The starting design was a 69-residue minibinder with three helices, modelled against a CdiA toxin EC869-like domain-containing protein from Gluconobacter. Its first two helices lay along a helical face of the target, and an acidic loop and the start of the third helix reached toward nearby basic residues.

Target sequence: MTLSGKPVDPKYQNGIQWWSKGGGIKTQGEPYEIWVANKLQPDGYIWLADYKNNWKAFDQWNATSGDAVSDKTLDMQATTYANPNRVEARIVTNVEQMLRYQSGGGEIIDPSVAQAKGIPASLQFSKGDIDTYTLSLGVPREPTEGQWEALCKAYQFAKERVAEESLEQKRPLSINFDITDIA

Starting binder sequence: DFRLLSRRWRRQRRWFRRDGFSDEDIRQQLIVFLVIMRFGDDDDFDDDDYRRLFDNNDDLQRLFDLLLR

Predicted complex (target, then binder):
């Protein structure tokens, strides 16, 4: 089920089962990641989990635009997130995790090993290859006013941190939050 | 490694304090920070899940004490 109400690819139509609605561990993040992967594929994004499990920080990568995408879900219906500070703090920490990325998408940085495993060279990107950090956030309903304010505060944190990275790397960098209401 | 981790935490803590987070909130967020840094984020986890992972990891508890200084 998409946030627009349109069905996802039929083989992924189990939907997202949010924790606060009786979902179990892994019924929330993985379906959203698959949905984003399918949505971004026509625009030249590669779904990193297709090639190796346990990629750190990012789920999709576009080598042409230099856009590294981290897919996260946040069940804002959960009691914890009635406190907007918890929303802000969670997103701030996710941003820091993205900025911690250095290279290699994990263990495969040797080109000869990557070629032997059929892993495209475009999957082996480093921090210096990233022009845009994108947080693709899936939520079960429209955030409340307080939760929107918390997301805006977290976005200002992200902009400040990315500006610092831009100065350290001496090149322009961007941060984007893409918030999707997906039930 | 620890120096970089400490710098990143202190920056987040400073941000949270500017936004009026209580000391109790900040302690909880340090737990979340350490668990995510060690194990990665899990979208299905709530604060109790992070606390449980933290309580079962002596190294993280040691880092927590060091970073509260």
């Amino acid at each position: 089920m998409t946030l627009s109400g349109k069905p996802v690819d039929p083989k992924y139509q189990n939907g997202i089962q949010w924790w606060s609605k009786g979902g179990g561990i892994k019924t929330q993040g993985e379906p959203y990641e698959i949905w984003v992967a399918n949505k971004l594929q026509p625009d030249g994004y590669i779904w990193l989990a297709d090639y190796k499990n346990n990629w750190k920080a990012f789920d999709q990568w576009n080598a042409t635009s230099g856009d590294a995408v981290s897919d996260k879900t946040l069940d804002m219906q959960a009691t914890t997130y009635a406190n907007p500070n918890r929303v802000e703090a969670r997103i701030v920490t996710n941003v820091e995790q993205m900025l911690r990325y250095q290279s290699g998408g994990g263990e495969i940085i040797d080109p000869s090993v990557a070629q032997a495993k059929g892993i495209p060279a475009s999957l082996q990107f480093s921090k210096g290859d990233i022009d845009t950090y994108t947080l693709s956030l899936g939520v079960p309903r429209e955030p409340t006013e307080g939760q929107w304010e918390a997301l805006c505060k977290a976005y200002q944190f992200a902009k400040e941190r990315v500006a610092e990275e831009s100065l350290e790397q001496k090149r322009p960098l961007s941060i984007n939050f893409d918030i999707t209401d997906i039930a | 490694d620890f120096r970089l981790l400490s710098r990143r935490w202190r920056r987040q803590r400073r941000w949270f304090r500017r936004d009026g987070f209580s000391d109790e909130d900040i302690r909880q967020q340090l737990i979340v920070f350490l668990v995510i840094m060690r194990f990665g984020d899990d979208d299905d986890f709530d604060d109790d899940d992070y606390r449980r992972l933290f309580d079962n990891n002596d190294d993280l508890q040691r880092l927590f004490d060091l970073l509260l200084r």

The binder's Gln12, Phe16, Phe21, Gln29 and Ile36 covered the target helix running from Asn85 to Arg100, while its Trp15 leaned on the target's Gln156, Phe157 and Glu160. Further along the binder, Asp41 formed salt bridges with the target's Lys72 and Arg90, and Asp47 with Arg86.

All structures and binding outcomes described here are predictions, with no affinity measurements behind them. Each mutant was made from the parent, meaning the best binder up to that point, and compared with it.

The first mutant combined G40L and F45L in the binder's acidic loop. Gly40 had only grazed the target's Gln97, and the backbone of Phe45 had hydrogen-bonded to the target's Arg90. Computed binding went down sharply, and the mutant could not be placed reliably on the target. Glycine allows backbone angles that leucine resists, so the loop may have been distorted, but the two mutations cannot be separated.

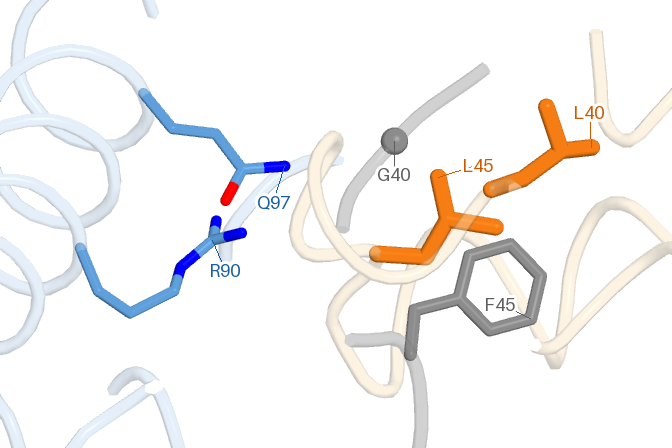
G40L and F45L near the target's Arg90 and Gln97, with old side chains in gray, new ones in orange and target residues in blue. Dashes in these pictures mark polar contacts in a single prediction; the text counts only contacts that most of the models share.

Next came R11M, Q29R and M37K. The binder's Arg11 had formed a salt bridge with the target's Glu164 while lying against Arg161. Gln29 had rested on the target's Ala89, and Met37 on its Arg100, with a backbone hydrogen bond as well. This mutant ranked far lower and had no dependable binding mode. Plausibly, losing a salt bridge and adding positive charges near an arginine-rich helix both hurt.

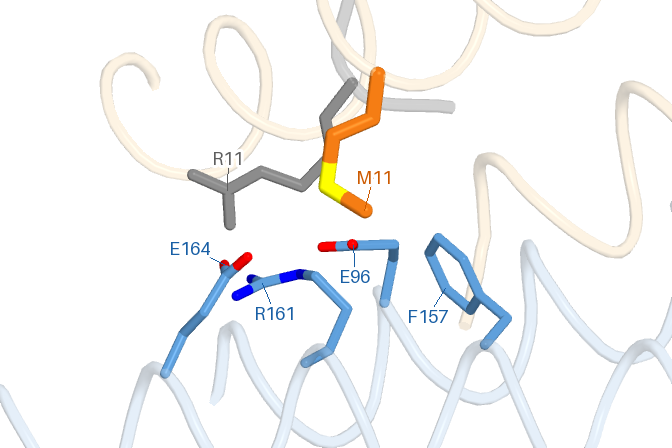
R11M overlaid on the parent's pose, with the target's Glu96, Phe157, Arg161 and Glu164.

F16Y and F21E changed two binder rings. Phe16, in the first helix, had covered the target's Ala89 and Val92, and Phe21, in the following loop, its Asn85, Glu88 and Ala89. The pair was predicted to destabilize the complex severely, leaving its geometry uncertain. A glutamate at 21 would trade a broad nonpolar surface for a negative charge beside the target's Glu88, a possible cause that this mutant alone could not establish.

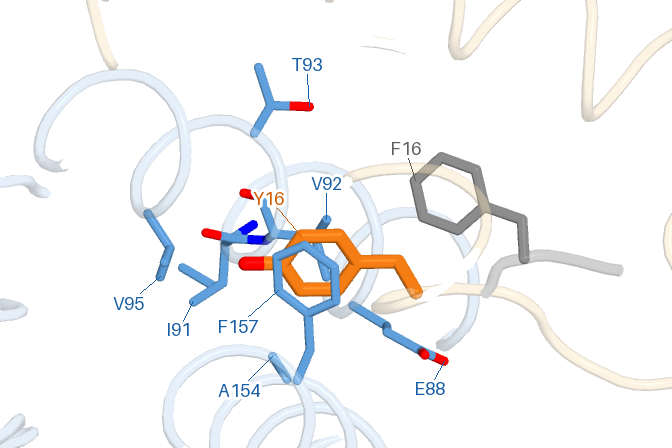
F16Y overlaid on the parent's pose, with target residues including Glu88, Val92, Thr93 and Phe157.

F16N, made by itself, put a small amide in place of the ring lying over the target's Ala89 and Val92. Predicted binding was greatly reduced, and no trustworthy complex emerged. Here the loss belonged to one mutation. Asparagine is probably too short and polar to cover those nonpolar side chains.

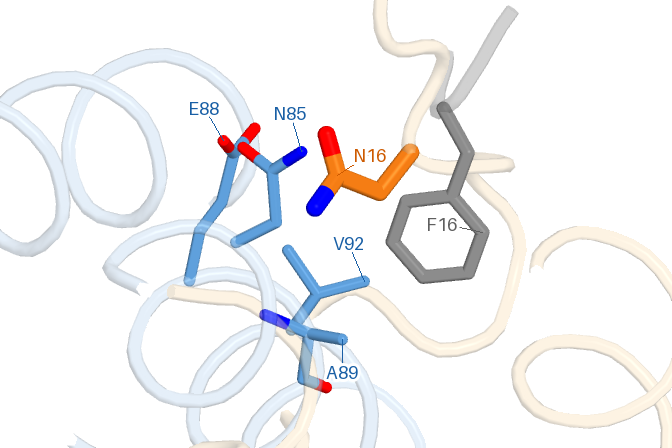
F16N overlaid on the parent's pose, with the target's Asn85, Glu88, Ala89 and Val92.

Another mutant carried F21P, Q29N and D41Q. The binder's Phe21 and Gln29 had both touched the target's Ala89, and Asp41 had paired with the target's Lys72 and Arg90. It was far inferior by the score, with no clear placement. Shortening two contacting side chains and neutralizing a third offered several explanations, none of them isolated.

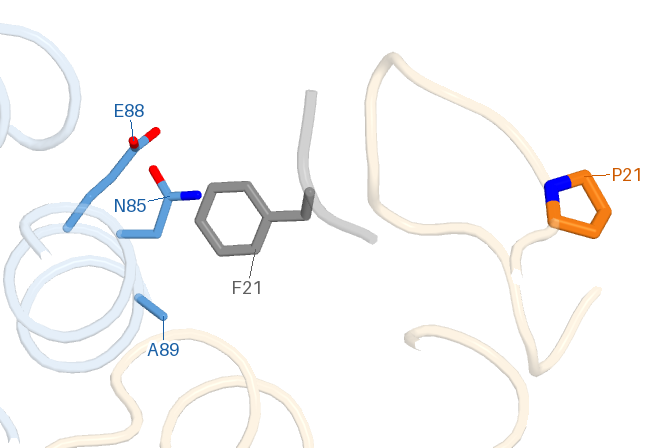
F21P overlaid on the parent's pose, with the target's Asn85, Glu88 and Ala89.

F33L altered a residue in the binder's second helix that had merely brushed the target's Thr93. Computed binding fell steeply, and the model no longer settled on a position for the binder. So faint a contact does not explain the result. The ring may instead have supported the binder's own fold, holding other residues in place.

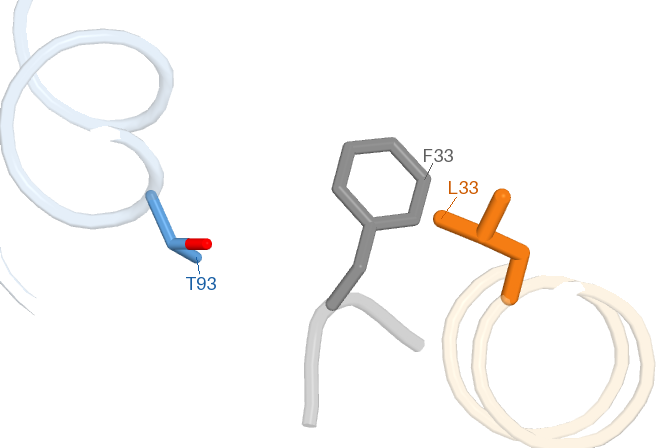
F33L overlaid on the parent's pose, beside the target's Thr93.

Y50F removed the hydroxyl from a tyrosine in the binder's third helix, which had both hydrogen-bonded to the target's Arg90 and lain against it. The mutant ranked higher and became the parent. Phe50 kept the ring contact, suggesting that an aromatic face against arginine mattered more than the hydrogen bond. Elsewhere, the binder's Gly40 gained a backbone hydrogen bond to the target's Gln97 and its Asp46 met the target's Trp19, while its Asp25 and Gln28 lost their hold on the target's Arg86. A small shift in seating may have contributed.

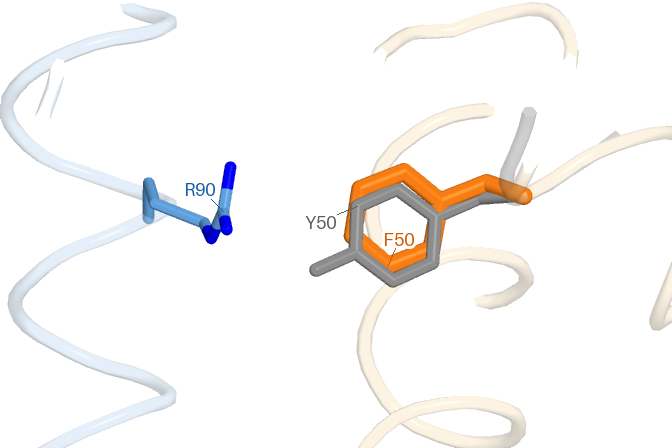
Y50F beside the target's Arg90.

Q12A, D25E and D42N were then made together. The binder's Gln12 had lain against the target's Val92 and Glu96 and hydrogen-bonded to Thr93. Asp25 now only skimmed the target's Asn83, Asn85 and Arg86, and Asp42 made a backbone hydrogen bond to its Arg90. Predicted binding was much reduced, with no reliable arrangement of the two chains. Alanine may have left a gap over the target's Val92, although the other mutations could share the blame.

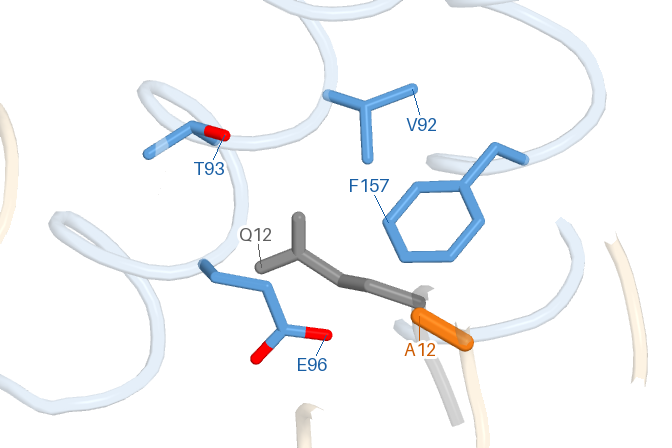
Q12A overlaid on the parent's pose, with the target's Val92, Thr93, Glu96 and Phe157.

D43W replaced an aspartate in the binder's loop that, in this parent, sat against the target's Lys72. The mutation was predicted to destabilize the complex. Trp43 turned to the target's Ile25 and made a backbone hydrogen bond to Arg90, while the binder's distant Arg8 and Met37 lost contacts with the target's Glu96. A small acid probably suited the lysine's surroundings better, and the bulky ring may have nudged the whole binder.

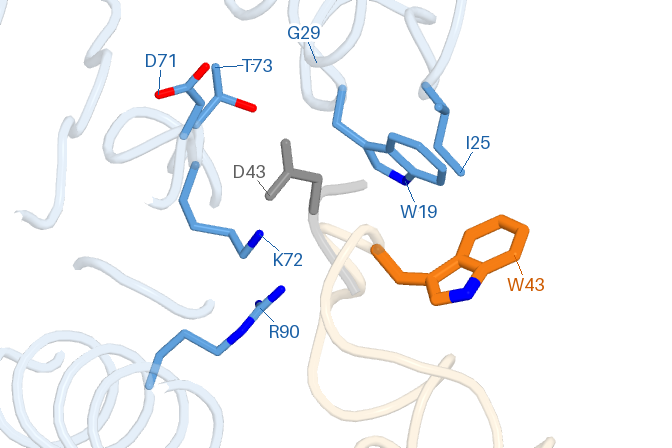
D43W with target residues including Trp19, Ile25, Lys72, Thr73 and Arg90.

F16V, F21L and F50D replaced three binder rings: Phe16 over the target's Ala89 and Val92, Phe21 over its Asn85, Glu88 and Ala89, and Phe50 against its Arg90. The mutant ranked much lower and could not be docked with any certainty. Neither keeping two positions hydrophobic nor offering the arginine an acid was enough, which hints that ring shape mattered at one or more of these sites.

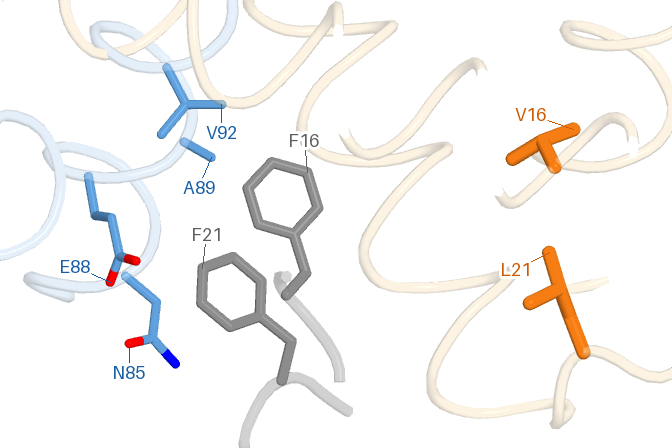
F16V and F21L overlaid on the parent's pose, with the target's Asn85, Glu88, Ala89 and Val92.

R8S was paired with F16Y in the first helix. The binder's Arg8 had formed a salt bridge with the target's Glu96 but also lay against Arg100 and close to Arg161, while Phe16 covered the target's Ala89 and Val92. Computed binding went up substantially, and this mutant became the parent. Ser8 hydrogen-bonded to both Glu96 and Arg100 of the target. Tyr16 kept the ring's contacts and added a hydrogen bond to the backbone of the target's Ala89. The binder's Arg11 also picked up a salt bridge with the target's Glu96, and its Arg7 one with Glu168.

Serine probably relieved repulsion among the arginines, while tyrosine added a polar anchor without giving up coverage, though neither was tested alone. Since F16Y was accommodated here, F21E became the likelier cause of the earlier loss.

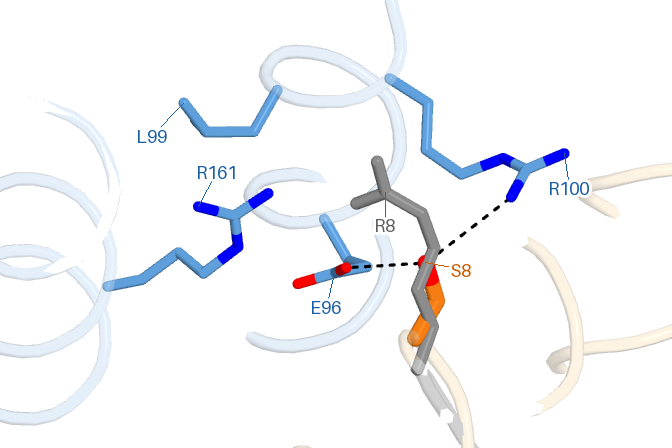
R8S with the target's Glu96, Leu99, Arg100 and Arg161.

L4A, Q12V and D42P followed. The binder's Leu4 had hardly reached the target's Arg100, Gln12 still contacted its Val92, Thr93 and Glu96, and Asp42 bonded through the backbone to its Arg90. Predicted binding was improved, and all three mutations were carried forward. Ala4 made a backbone hydrogen bond to the target's Arg100, and Pro42 preserved the one to Arg90. Val12 kept the contacts with the target's Val92 and Glu96, while the binder's Tyr16 took over the hydrogen bond to Thr93. The binder's Asp41 also met the target's Asn94, although its Arg7 lost the salt bridge with Glu168. Valine may offer nonpolar bulk that alanine lacked, and proline may stiffen the loop, but the credit belongs to the set.

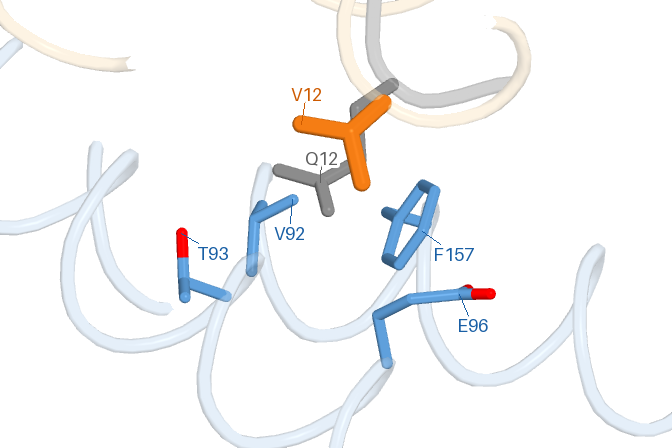
Q12V with the target's Val92, Thr93, Glu96 and Phe157.

S8F and F21W enlarged two binder residues. Ser8 had hydrogen-bonded to the target's Glu96 and Arg100, and Phe21 had covered its Asn85, Glu88 and Ala89. By the score, the mutant was markedly inferior. Phe8 touched the target's Glu96, Leu99, Arg100 and Arg161, and Trp21 kept the same partners as before. However, the serine's hydrogen bonds vanished, along with the polar links from the binder's Ala4, Arg11 and Tyr16 to the target's Arg100, Glu96 and Thr93, respectively. The added bulk probably displaced the first helix, so touching more residues did not mean a better fit.

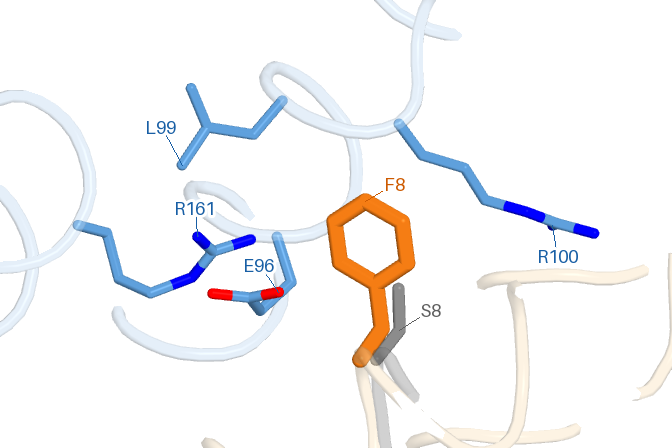
S8F with the target's Glu96, Leu99, Arg100 and Arg161.

F21L, F33R and D46T were also combined. The binder's Phe21 had lain over the target's Asn85, Glu88 and Ala89, Phe33 had lightly touched its Thr93 and Glu96, and Asp46 had rested on its Trp19. Computed binding dropped a long way. Leu21 held no consistent contact, Arg33 sat near the like charge of the target's Arg100, and Thr46 only grazed the target's Thr80. The binder's Ala4, Ser8 and Arg11 lost contacts too. Reduced coverage and new repulsion probably acted together, perhaps with a disturbed fold.

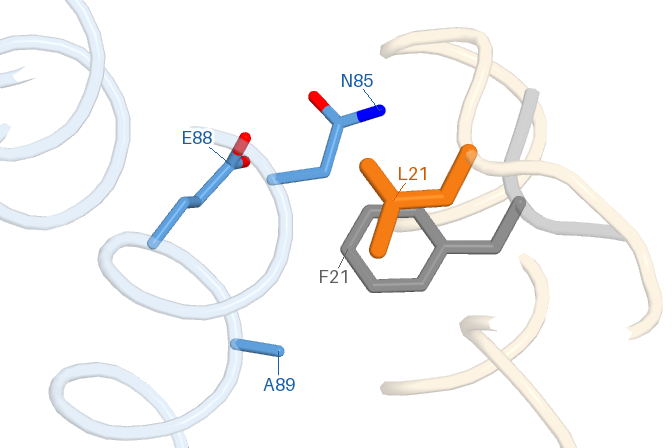
F21L with the target's Asn85, Glu88 and Ala89.

Q29R, F33S and G40S changed the binder's second helix and the loop after it. Gln29 had leaned on the target's Ala89, while Phe33 had made only glancing contact with its Thr93 and Glu96, and Gly40 with its Gln97. The combination was predicted to destabilize the complex greatly and yielded no credible binding geometry. All three positions had figured in earlier losses, though only 33 had been changed alone.

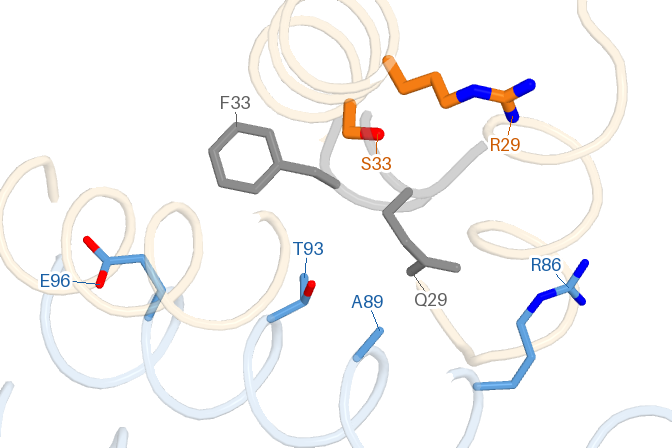
Q29R and F33S overlaid on the parent's pose, with the target's Arg86, Ala89, Thr93 and Glu96.

The best design overall carried L4A, R8S, Q12V, F16Y, D42P and Y50F. It ranked far higher than the starting design, and its interface was predicted with confidence.

Final binder sequence: DFRALSRSWRRVRRWYRRDGFSDEDIRQQLIVFLVIMRFGDPDDFDDDDFRRLFDNNDDLQRLFDLLLR

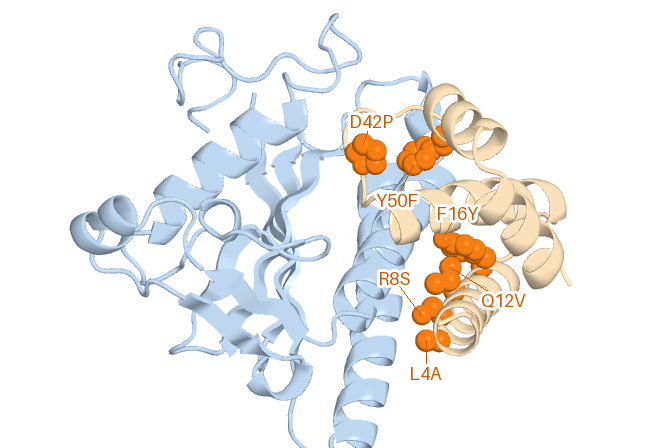
The final complex, with the target in pale blue, the binder in pale orange and side chains that differ from the start as orange spheres.

For this target, the predictions favor a binder that covers the patch around Ala89 and Val92 with rings and surrounds it with well-matched polar contacts. Binder position 16 suited an aromatic residue, with tyrosine able to bond to the target's Ala89 and Thr93. Phenylalanine was the safest choice at 21, although it was only ever replaced alongside other mutations. The best design also had valine at 12 against the target's Val92, Trp15 against its Phe157, and phenylalanine at 50 against its Arg90.

At the charged edges, the predictions favor a small polar residue at binder position 8, between the target's Glu96 and Arg100, with the binder's Arg11 reaching Glu96 and Glu164. The binder's acids at 41, 43 and 47 suited the target's Arg90, Lys72 and Arg86, respectively, and proline fitted at 42. The changes to avoid, by these predictions, are shrinking the rings at 16 and 21, adding bulk at 8 or 43, and bringing positive charge toward the target's arginines from 29, 33 or 37. The binder's Phe33, and less certainly its Gly40, are best kept even though they scarcely touched the target.